The most distinctive residue of this site was an arginine on one of the target's helices, which the starting binder met with both acidic and greasy side chains. The target was a bacterial ACP S-malonyltransferase, an enzyme of fatty acid synthesis, and the binder was a 79-residue miniprotein. Every structure described here was predicted, and every verdict on binding was computed from such predictions; nothing was measured.

Target sequence: MEKPHSPRIFKLLIDHNIEGWAVRLWDTIVSEDWLELYPLEMLMFIDVGLEDTANDREVWRFAQANEMILLTSNRNMDGEDSLETTLRQENTLTSLPVLTIALIERLEEREFRERCAERLMEIILYIEKYLGVARLYIP

Starting binder: MDYFAKADPEERSLTVSPLDGGPQLIYIIVSDLSDEMFEKIMEFLEKYSDGGIMSDEQLDLLEKFMEELEKEEAKSLNN

This is the structural model for those sequences.
């Protein structure tokens, strides 16, 4: 049994480009009562003071420094500050993973949203299994 | 740096890890891809890696290949 006498609220940082899609996923998380099992907070760039023009390395570093799990569909490999370059260079054995939905538009499908929600909450519940994994694709 | 990529038919997953025991770079559950696309991933690894071992350049090619497979799968879902 987890000892929740000092429960940590996990924070999901939403990449700027997928905010609308993330709201659909959040609605599913709420409507299926996942938050009763484990508290989770969804944060947009505006909520945390990140500029929309922040590059991928800045975003990733901010997430790591603030113990936030980044949710994105960004697979950018181009450029010194791309997300992929950042992950290859800076990810450590204790880093929080980046959760990636490659086919972001499939969040229009109810079953896909439900699978993403279930997988996301499983990852959060068992986050210690996934420390050091730079990128986890969901669902 | 060199990496090891492993496709697991039972889990329908693809994982990529540095050979030196560093942190895992990628964990993909490929159940959202068709059996045909997953077999293309396994074929790619047979042809373009040395027993799953890849250089940085080969990993870049794998990631681009995965992106193209996902685009192809998305087109077939849309008609």
């Amino acid at each position: 049994m987890e000892k929740p006498h000092s429960p940590r609220i996990f924070k999901l940082l939403i990449d700027h480009n997928i905010e609308g899609w993330a709201v659909r996923l959040w609605d599913t998380i709420v409507s299926e009562d996942w938050l009763e099992l484990y508290p989770l907070e969804m944060l947009m760039f505006i909520d945390v003071g990140l500029e929309d023009t922040a590059n991928d390395r800045e975003v990733w570093r901010f997430a790591q420094a603030n113990e936030m799990i980044l949710l994105t569909s960004n697979r950018n490999m181009d450029g010194e500050d791309s997300l992929e370059t950042t992950l290859r260079q800076e990810n450590t054995l204790t880093s929080l993973p980046v959760l990636t939905i490659a086919l972001i538009e499939r969040l229009e499908e109810r079953e896909f949203r439900e699978r993403c929600a279930e997988r996301l909450m499983e990852i959060i519940l068992y986050i210690e299994k996934y420390l050091g994994v730079a990128r986890l694709y969901i669902p | 740096m060199d990496y090891f990529a492993k496709a697991d038919p039972e889990e329908r997953s693809l994982t990529v890890s540095p050979l030196d025991g560093g942190p895992q770079l990628i964990y993909i559950i490929v159940s959202d891809l068709s059996d045909e696309m997953f077999e293309k991933i396994m074929e790619f690894l047979e042809k373009y890696s040395d027993g799953g071992i890849m250089s940085d350049e080969q990993l870049d090619l794998l990631e681009k290949f995965m992106e193209e497979l996902e685009k192809e799968e998305a087109k077939s879902l849309n008609n």

That arginine was Arg88. In the starting model, the binder's Leu25 and Leu59 lay against it, while Asp60 and Glu63 formed salt bridges with it. More target arginines surrounded it: Arg75 paired with the binder's Glu70, and Arg115 with Asp32. Beside them ran an exposed target strand, Arg135 to Ile138, where the binder's third strand, centered on Tyr27, made backbone hydrogen bonds. Each candidate below was built on the best design so far.

## Y3F/E63D

This candidate changed Tyr3, on the binder's first strand, and Glu63, on its second helix. It was strongly disfavored by the calculation, so the start stayed in place. Phe3 grazed Arg88 just as Tyr3 had. Asp63 kept the salt bridge with Arg88, the contact with Met77 and the uneasy closeness to Glu84, a like charge. The listed contacts therefore don't explain the size of the drop.

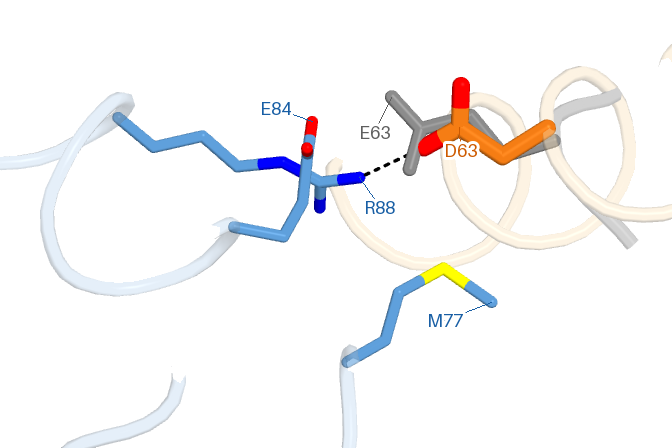
E63D on the binder, with the old side chain in gray, the new one in orange and target residues Met77, Glu84 and Arg88 in blue. Dashes in these pictures mark polar contacts in a single prediction; some don't hold up in repeat predictions, and the text doesn't count them.

## Y27D/M66Y

Here the substitutions fell at Tyr27, in the middle of the third strand, and Met66, on the second helix. Computed binding went down, and neither was kept. Asp27 still made backbone hydrogen bonds with Arg135 and Tyr137 and still touched Leu136. Tyr66 gained contact with the target's Tyr137, and Glu67 gained a salt bridge with Arg75. One possible reason is that a small charged side chain suited Leu136 less well than an aromatic ring.

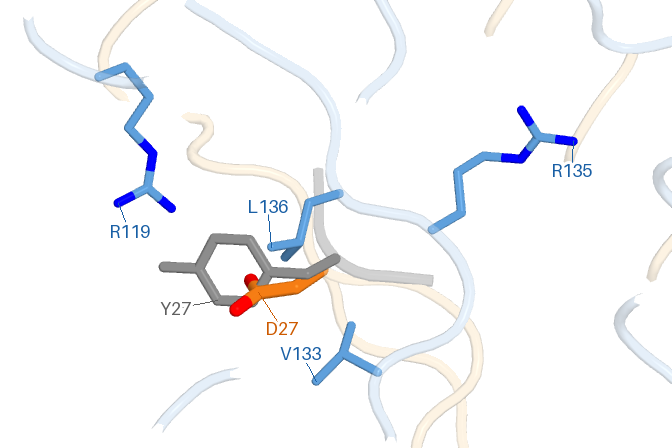
Y27D on the binder, near target residues Arg119, Val133, Arg135 and Leu136.

## Q24W/M42K

Gln24 sat in the loop leading into the third strand; Met42, on the first helix, had no steady target contact. The pair was expected to be a weaker binder and was dropped. Gln24 had made backbone hydrogen bonds with Gly132 and Ala134, and Trp24 lost both while settling against Leu93. Tyr27 also lost its backbone bond with Arg135. Lys42 remained free of the target. The lost strand pairing probably cost more than the new ring contact returned.

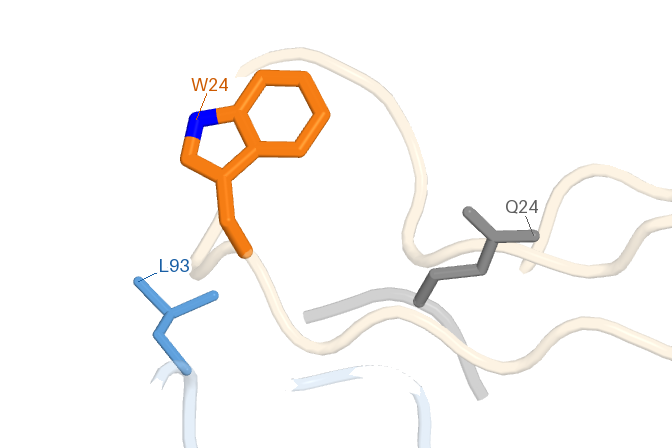
Q24W on the binder, near target residue Leu93.

## D56E/E63L

Both substitutions were on the second helix. The candidate was computed to be favorable and became the best design so far. Glu56 merely grazed Arg88, as Asp56 had. Leu63 gave up the salt bridge with Arg88 but kept its contact with Met77 and now lay against Glu84. A likely reason is that a neutral, greasy side chain suited Met77 and removed the like charge facing Glu84, although D56E was not tested separately.

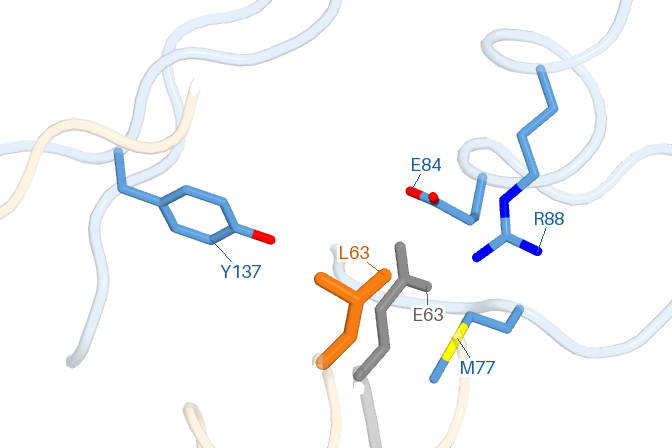
E63L on the binder, near target residues Met77, Glu84, Arg88 and Tyr137.

## P23E/N78F

Pro23 lay in the loop before the third strand, against Leu93, and Asn78 sat near the end of the second helix. The result was a predicted loss, and the best design so far was unchanged. Glu23 still covered Leu93, and Phe78 had the same faint contact with Glu109 as Asn78. The contacts barely moved, so they offer little explanation; a charged group against leucine may have been a poor match.

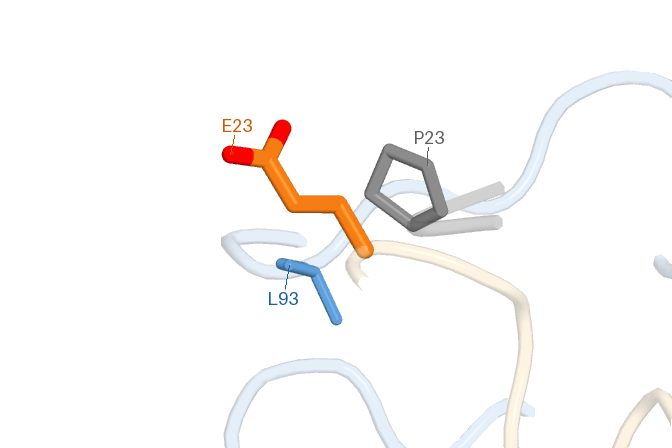
P23E on the binder, near target residue Leu93.

## L59I/L77I

Two leucines of the second helix became isoleucines. The calculation disfavored the change, and both leucines were retained. Leu59 had rested on Arg88, whereas Ile59 only brushed it. At position 77 the contact with Arg106 was slight before and after. The side chains were equal in size but different in shape, and the weaker cover over Arg88 is the likeliest reason.

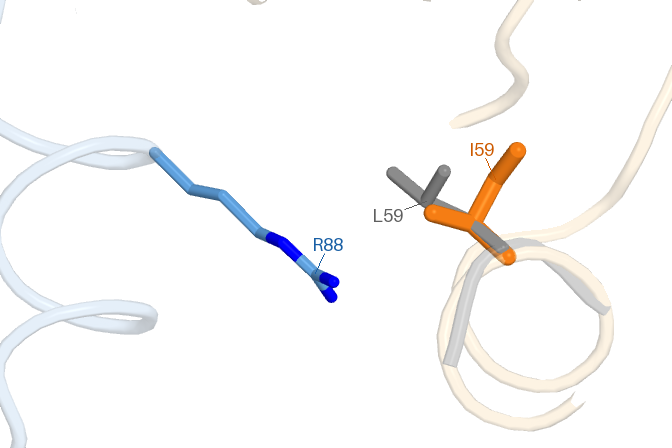
L59I on the binder, near target residue Arg88.

## L25Y/L77Q

Leu25 began the third strand, and Leu77 sat near the end of the second helix. Together, these substitutions were computed to be unfavorable, so neither was carried forward. Leu25 had only light contact with Asn91 and Ala134 in this model, while Tyr25 lay against Leu93. Gln77 gained a hydrogen bond to Arg106. Both positions gained contact on paper, so the contacts leave the loss unexplained.

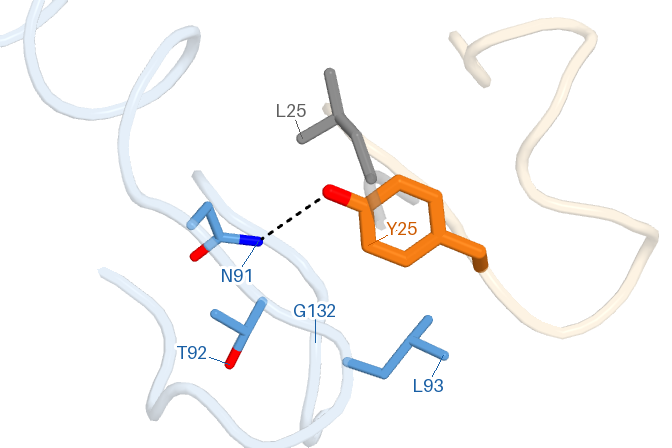
L25Y on the binder, near target residues Asn91, Thr92, Leu93 and Gly132.

## V30A/L63V

Val30 was in the loop after the third strand, and Leu63 was on the second helix. Computed binding went down sharply, and the best design so far stood. Val63 lost the contacts with Met77 and Glu84 and merely grazed Arg75. Ala30 no longer reached Tyr137. Glu56 did gain a salt bridge with Arg88, evidently without making up the deficit. Both new side chains were smaller, which probably left greasy surface uncovered.

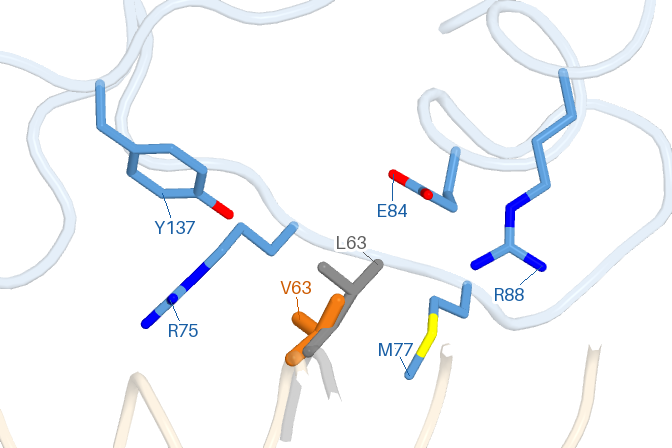
L63V on the binder, near target residues Arg75, Met77, Glu84, Arg88 and Tyr137.

## L25P/E70I

This candidate altered Leu25, on the third strand, and Glu70, on the second helix. The calculation saw essentially no change, and the substitutions were not adopted. Pro25 lay against Leu93. Ile70 lost the salt bridge with Arg75 but kept contact with Leu103 and added Ala102, while Leu77 now rested on Arg106. The extra nonpolar contact may have offset the lost charge pair.

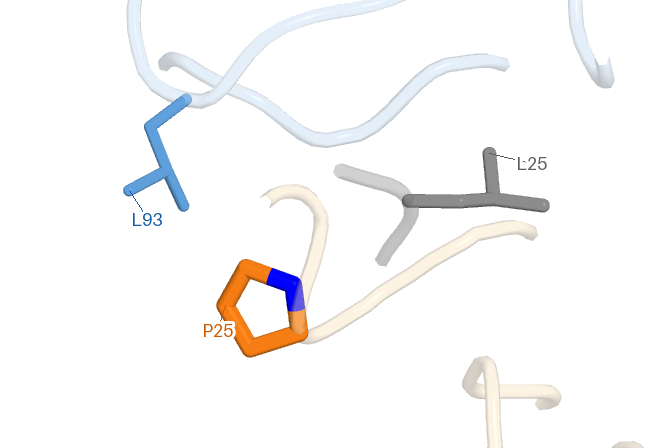
L25P on the binder, near target residue Leu93.

## I26S/V30P

Ile26 was on the third strand, and Val30 was in the loop just after it. The pair was favored by the calculation and became the new base. Ser26 kept the backbone hydrogen bond with Ala134 and added one with Arg135. Pro30 rested on Tyr137, which Val30 had hardly touched. Nearby, Tyr27 also met Tyr137, and Ile28 reached Tyr130 and gained a backbone bond with Arg135. Fuller strand pairing is a plausible reason, but the two substitutions were not separated.

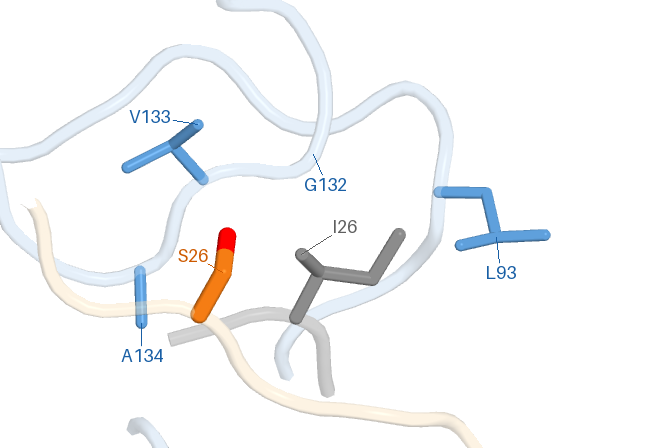
I26S on the binder, near target residues Leu93, Gly132, Val133 and Ala134.

## P9E/P30S/K47E/K64R

Four substitutions came together: Pro9 in a loop, Pro30 after the third strand, Lys47 on the first helix and Lys64 on the second. The set was expected to be a stronger binder, and all four were carried forward. Positions 9 and 47 had no steady target contact before or after. Ser30 still lay against Tyr137, and Arg64 still covered Met77. The listed gain was at unchanged Asp32, which now paired with Arg106 as well as Arg115. That added charge pairing may have helped, but no single substitution can be credited.

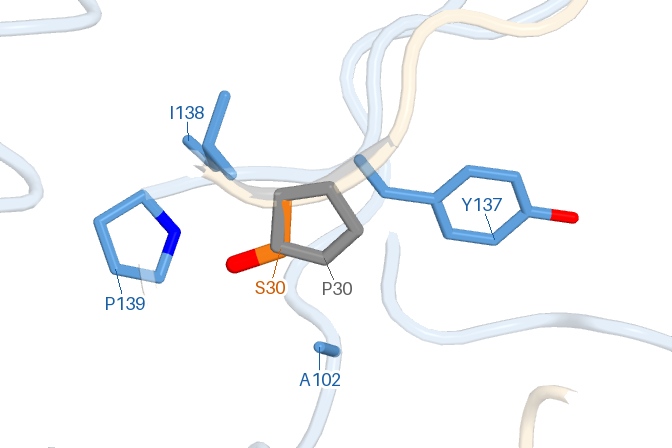
P30S on the binder, near target residues Ala102, Tyr137, Ile138 and Pro139.

## D60A/K71F

Asp60 and Lys71 both sat on the second helix. Replacing them brought a large predicted loss, so both were kept as they were. Ala60 lost the salt bridge with Arg88 and barely touched Met77. Phe71 stayed on Leu103, as Lys71 had. Glu56 picked up a salt bridge with Arg88, but Glu70 lost its own with Arg75, and Met66 left Tyr137. Losing the negative charge at position 60 is a reasonable explanation.

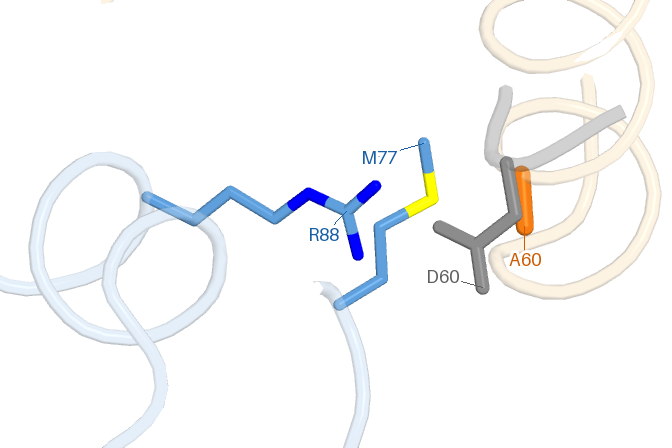
D60A on the binder, near target residues Met77 and Arg88.

## I29L/D32N/E70D/K71P

Ile29 and Asp32 were in the loop after the third strand; Glu70 and Lys71 were on the second helix. The combination was computed to be strongly unfavorable and was left behind. Leu29 grazed Tyr137 as before. Asn32 kept a hydrogen bond to Arg115 and contact with Pro139 but lost the salt bridges with Arg106 and Arg115. Asp70 lost both Arg75 and Leu103, and Pro71 lost Leu103. Weaker charge pairing with the arginines was probably part of the cost.

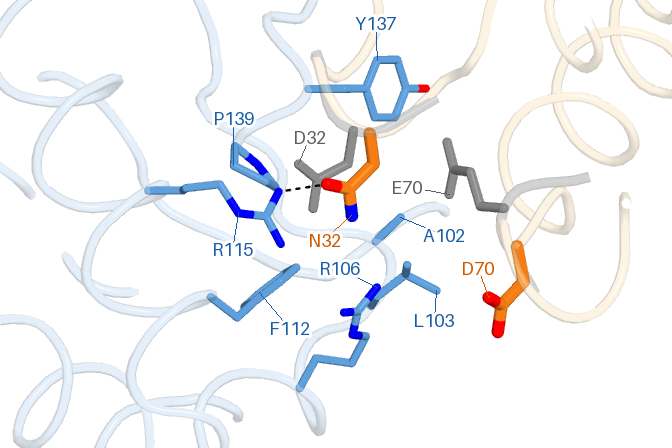
D32N and E70D on the binder, near target residues Ala102, Leu103, Arg106, Phe112, Arg115, Tyr137 and Pro139.

## L25Y/I29K/L59I/R64Q

The substitutions covered the third strand, the loop after it and two sites on the second helix. The calculation disfavored them heavily, and none was retained. Tyr25 touched Leu87, Arg88 and Ala134, and its side chain bonded to the backbone of Arg88. Yet Ile59 only skimmed Arg88, Lys29 came close to Arg75, and Ser26 and Ile28 each lost a backbone bond with the target strand. Gln64 stayed on Met77. Like charges at position 29 may have contributed.

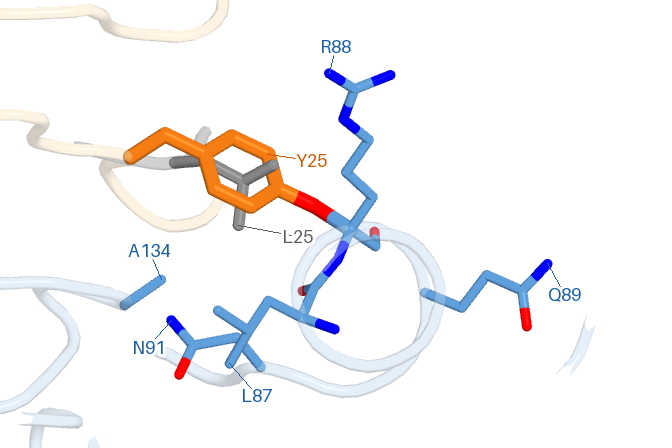
L25Y on the binder, near target residues Leu87, Arg88, Gln89, Asn91 and Ala134.

## L25W/L59Y

Two leucines that flanked Arg88 became aromatic. Computed binding fell steeply, and the best design so far kept both leucines. Trp25 and Tyr59 each still lay against Arg88, and new salt bridges joined Glu56 to Arg88 and Arg64 to the target's Asp78. However, Ser26 lost its backbone bond with Ala134, and Tyr27 lost its hydrogen bond to Glu84. The larger rings may have disturbed the neighboring strand.

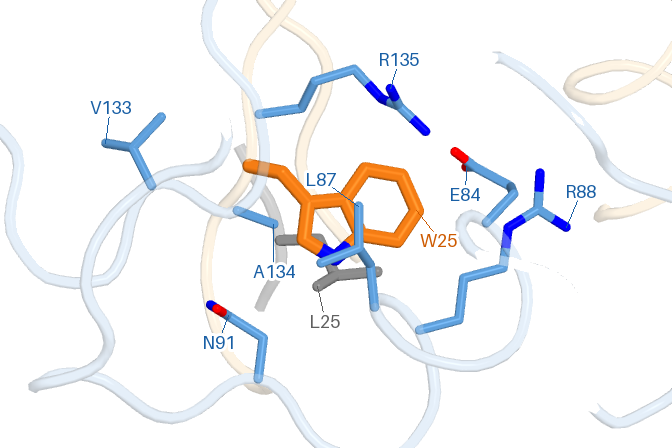
L25W on the binder, near target residues Glu84, Leu87, Arg88, Asn91, Val133, Ala134 and Arg135.

## L25Q/S26N/S30A/E70A

Three substitutions lay on or just after the third strand, and the fourth was on the second helix. A large predicted loss followed, and the set was rejected. Gln25 left Arg88 and Asn91 for Leu93. Asn26 lost the backbone bonds with Ala134 and Arg135, though Tyr27 gained one with Ala134. Ala30 stayed on Tyr137, and Ala70 lost the salt bridge with Arg75. Disrupted strand pairing and a missing charge both fit the result.

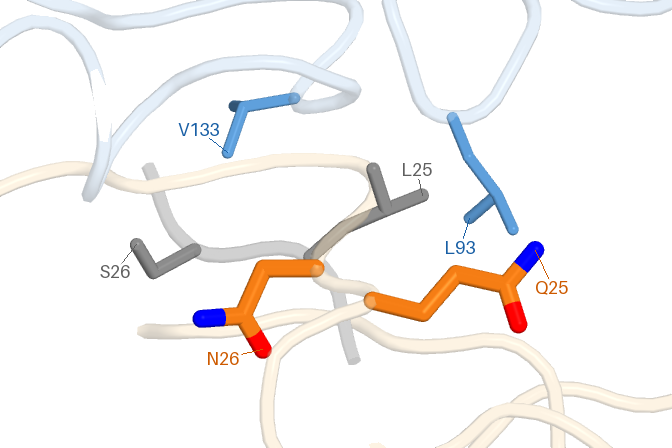
L25Q and S26N on the binder, near target residues Leu93 and Val133.

## D60P/L63W

Both substitutions were on the second helix, facing Met77. The candidate was expected to be a far weaker binder, and the best design so far remained. Pro60 kept Met77 but lost the salt bridge with Arg88. Trp63 also kept Met77 but lost Glu84. Leu59 came away from Arg88, and Tyr27 from Tyr137. The missing acid at position 60 is a likely factor, along with proline's poor fit within a helix.

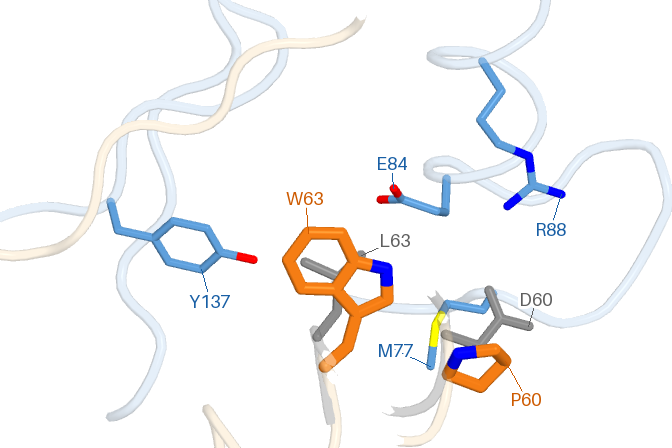
L63W and D60P on the binder, near target residues Met77, Glu84, Arg88 and Tyr137.

## What the target favored

The overall best was the design that first carried P9E/P30S/K47E/K64R, on top of D56E/E63L and I26S. It was computed to be a far stronger binder than the start.

Best design: MDYFAKADEEERSLTVSPLDGGPQLSYIISSDLSDEMFEKIMEFLEEYSDGGIMSEEQLDLLLRFMEELEKEEAKSLNN

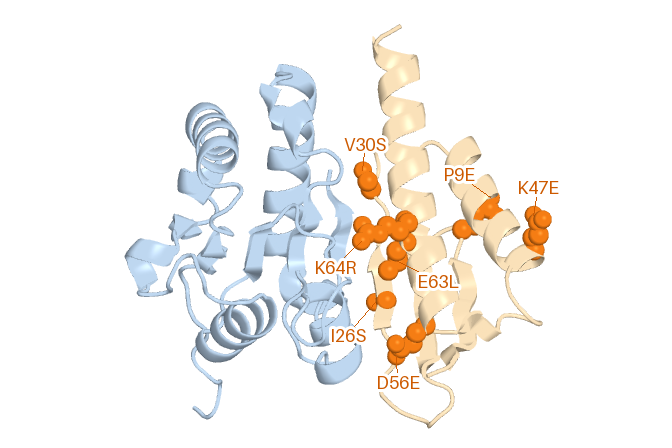
The whole complex, with the target in pale blue, the binder in pale orange and the side chains that differ from the start shown as orange spheres.

The predictions favored a binder that answered the target's arginines with acids and its exposed strand with a well-paired strand of its own. Asp60 faced Arg88, and both replacements that removed its charge came with large predicted losses. Asp32 faced Arg106 and Arg115, and its one neutral replacement fared badly, though in company. Glu70 paired with Arg75; its shorter replacements did poorly, but isoleucine came out level, so a greasy contact with Leu103 may serve instead.

Position 63 favored leucine. Aspartate, valine and tryptophan all accompanied losses there, which suggests a neutral side chain of middling size against Met77 and Glu84. Leucine was also the best choice seen at position 59, over Arg88. At position 25 no replacement beat leucine, and only proline matched it.

Along the third strand, the calculation favored keeping Tyr27 and a small serine at 26, with backbone bonds to Ala134 and Arg135 intact. Serine or proline suited position 30, beside Tyr137, better than alanine appeared to. The things to avoid were lost acids opposite arginines, bulky rings at 25, 59 or 63, proline within the second helix, and changes that loosen the strand pairing. Most substitutions were tested in company, so these remain leanings rather than rules.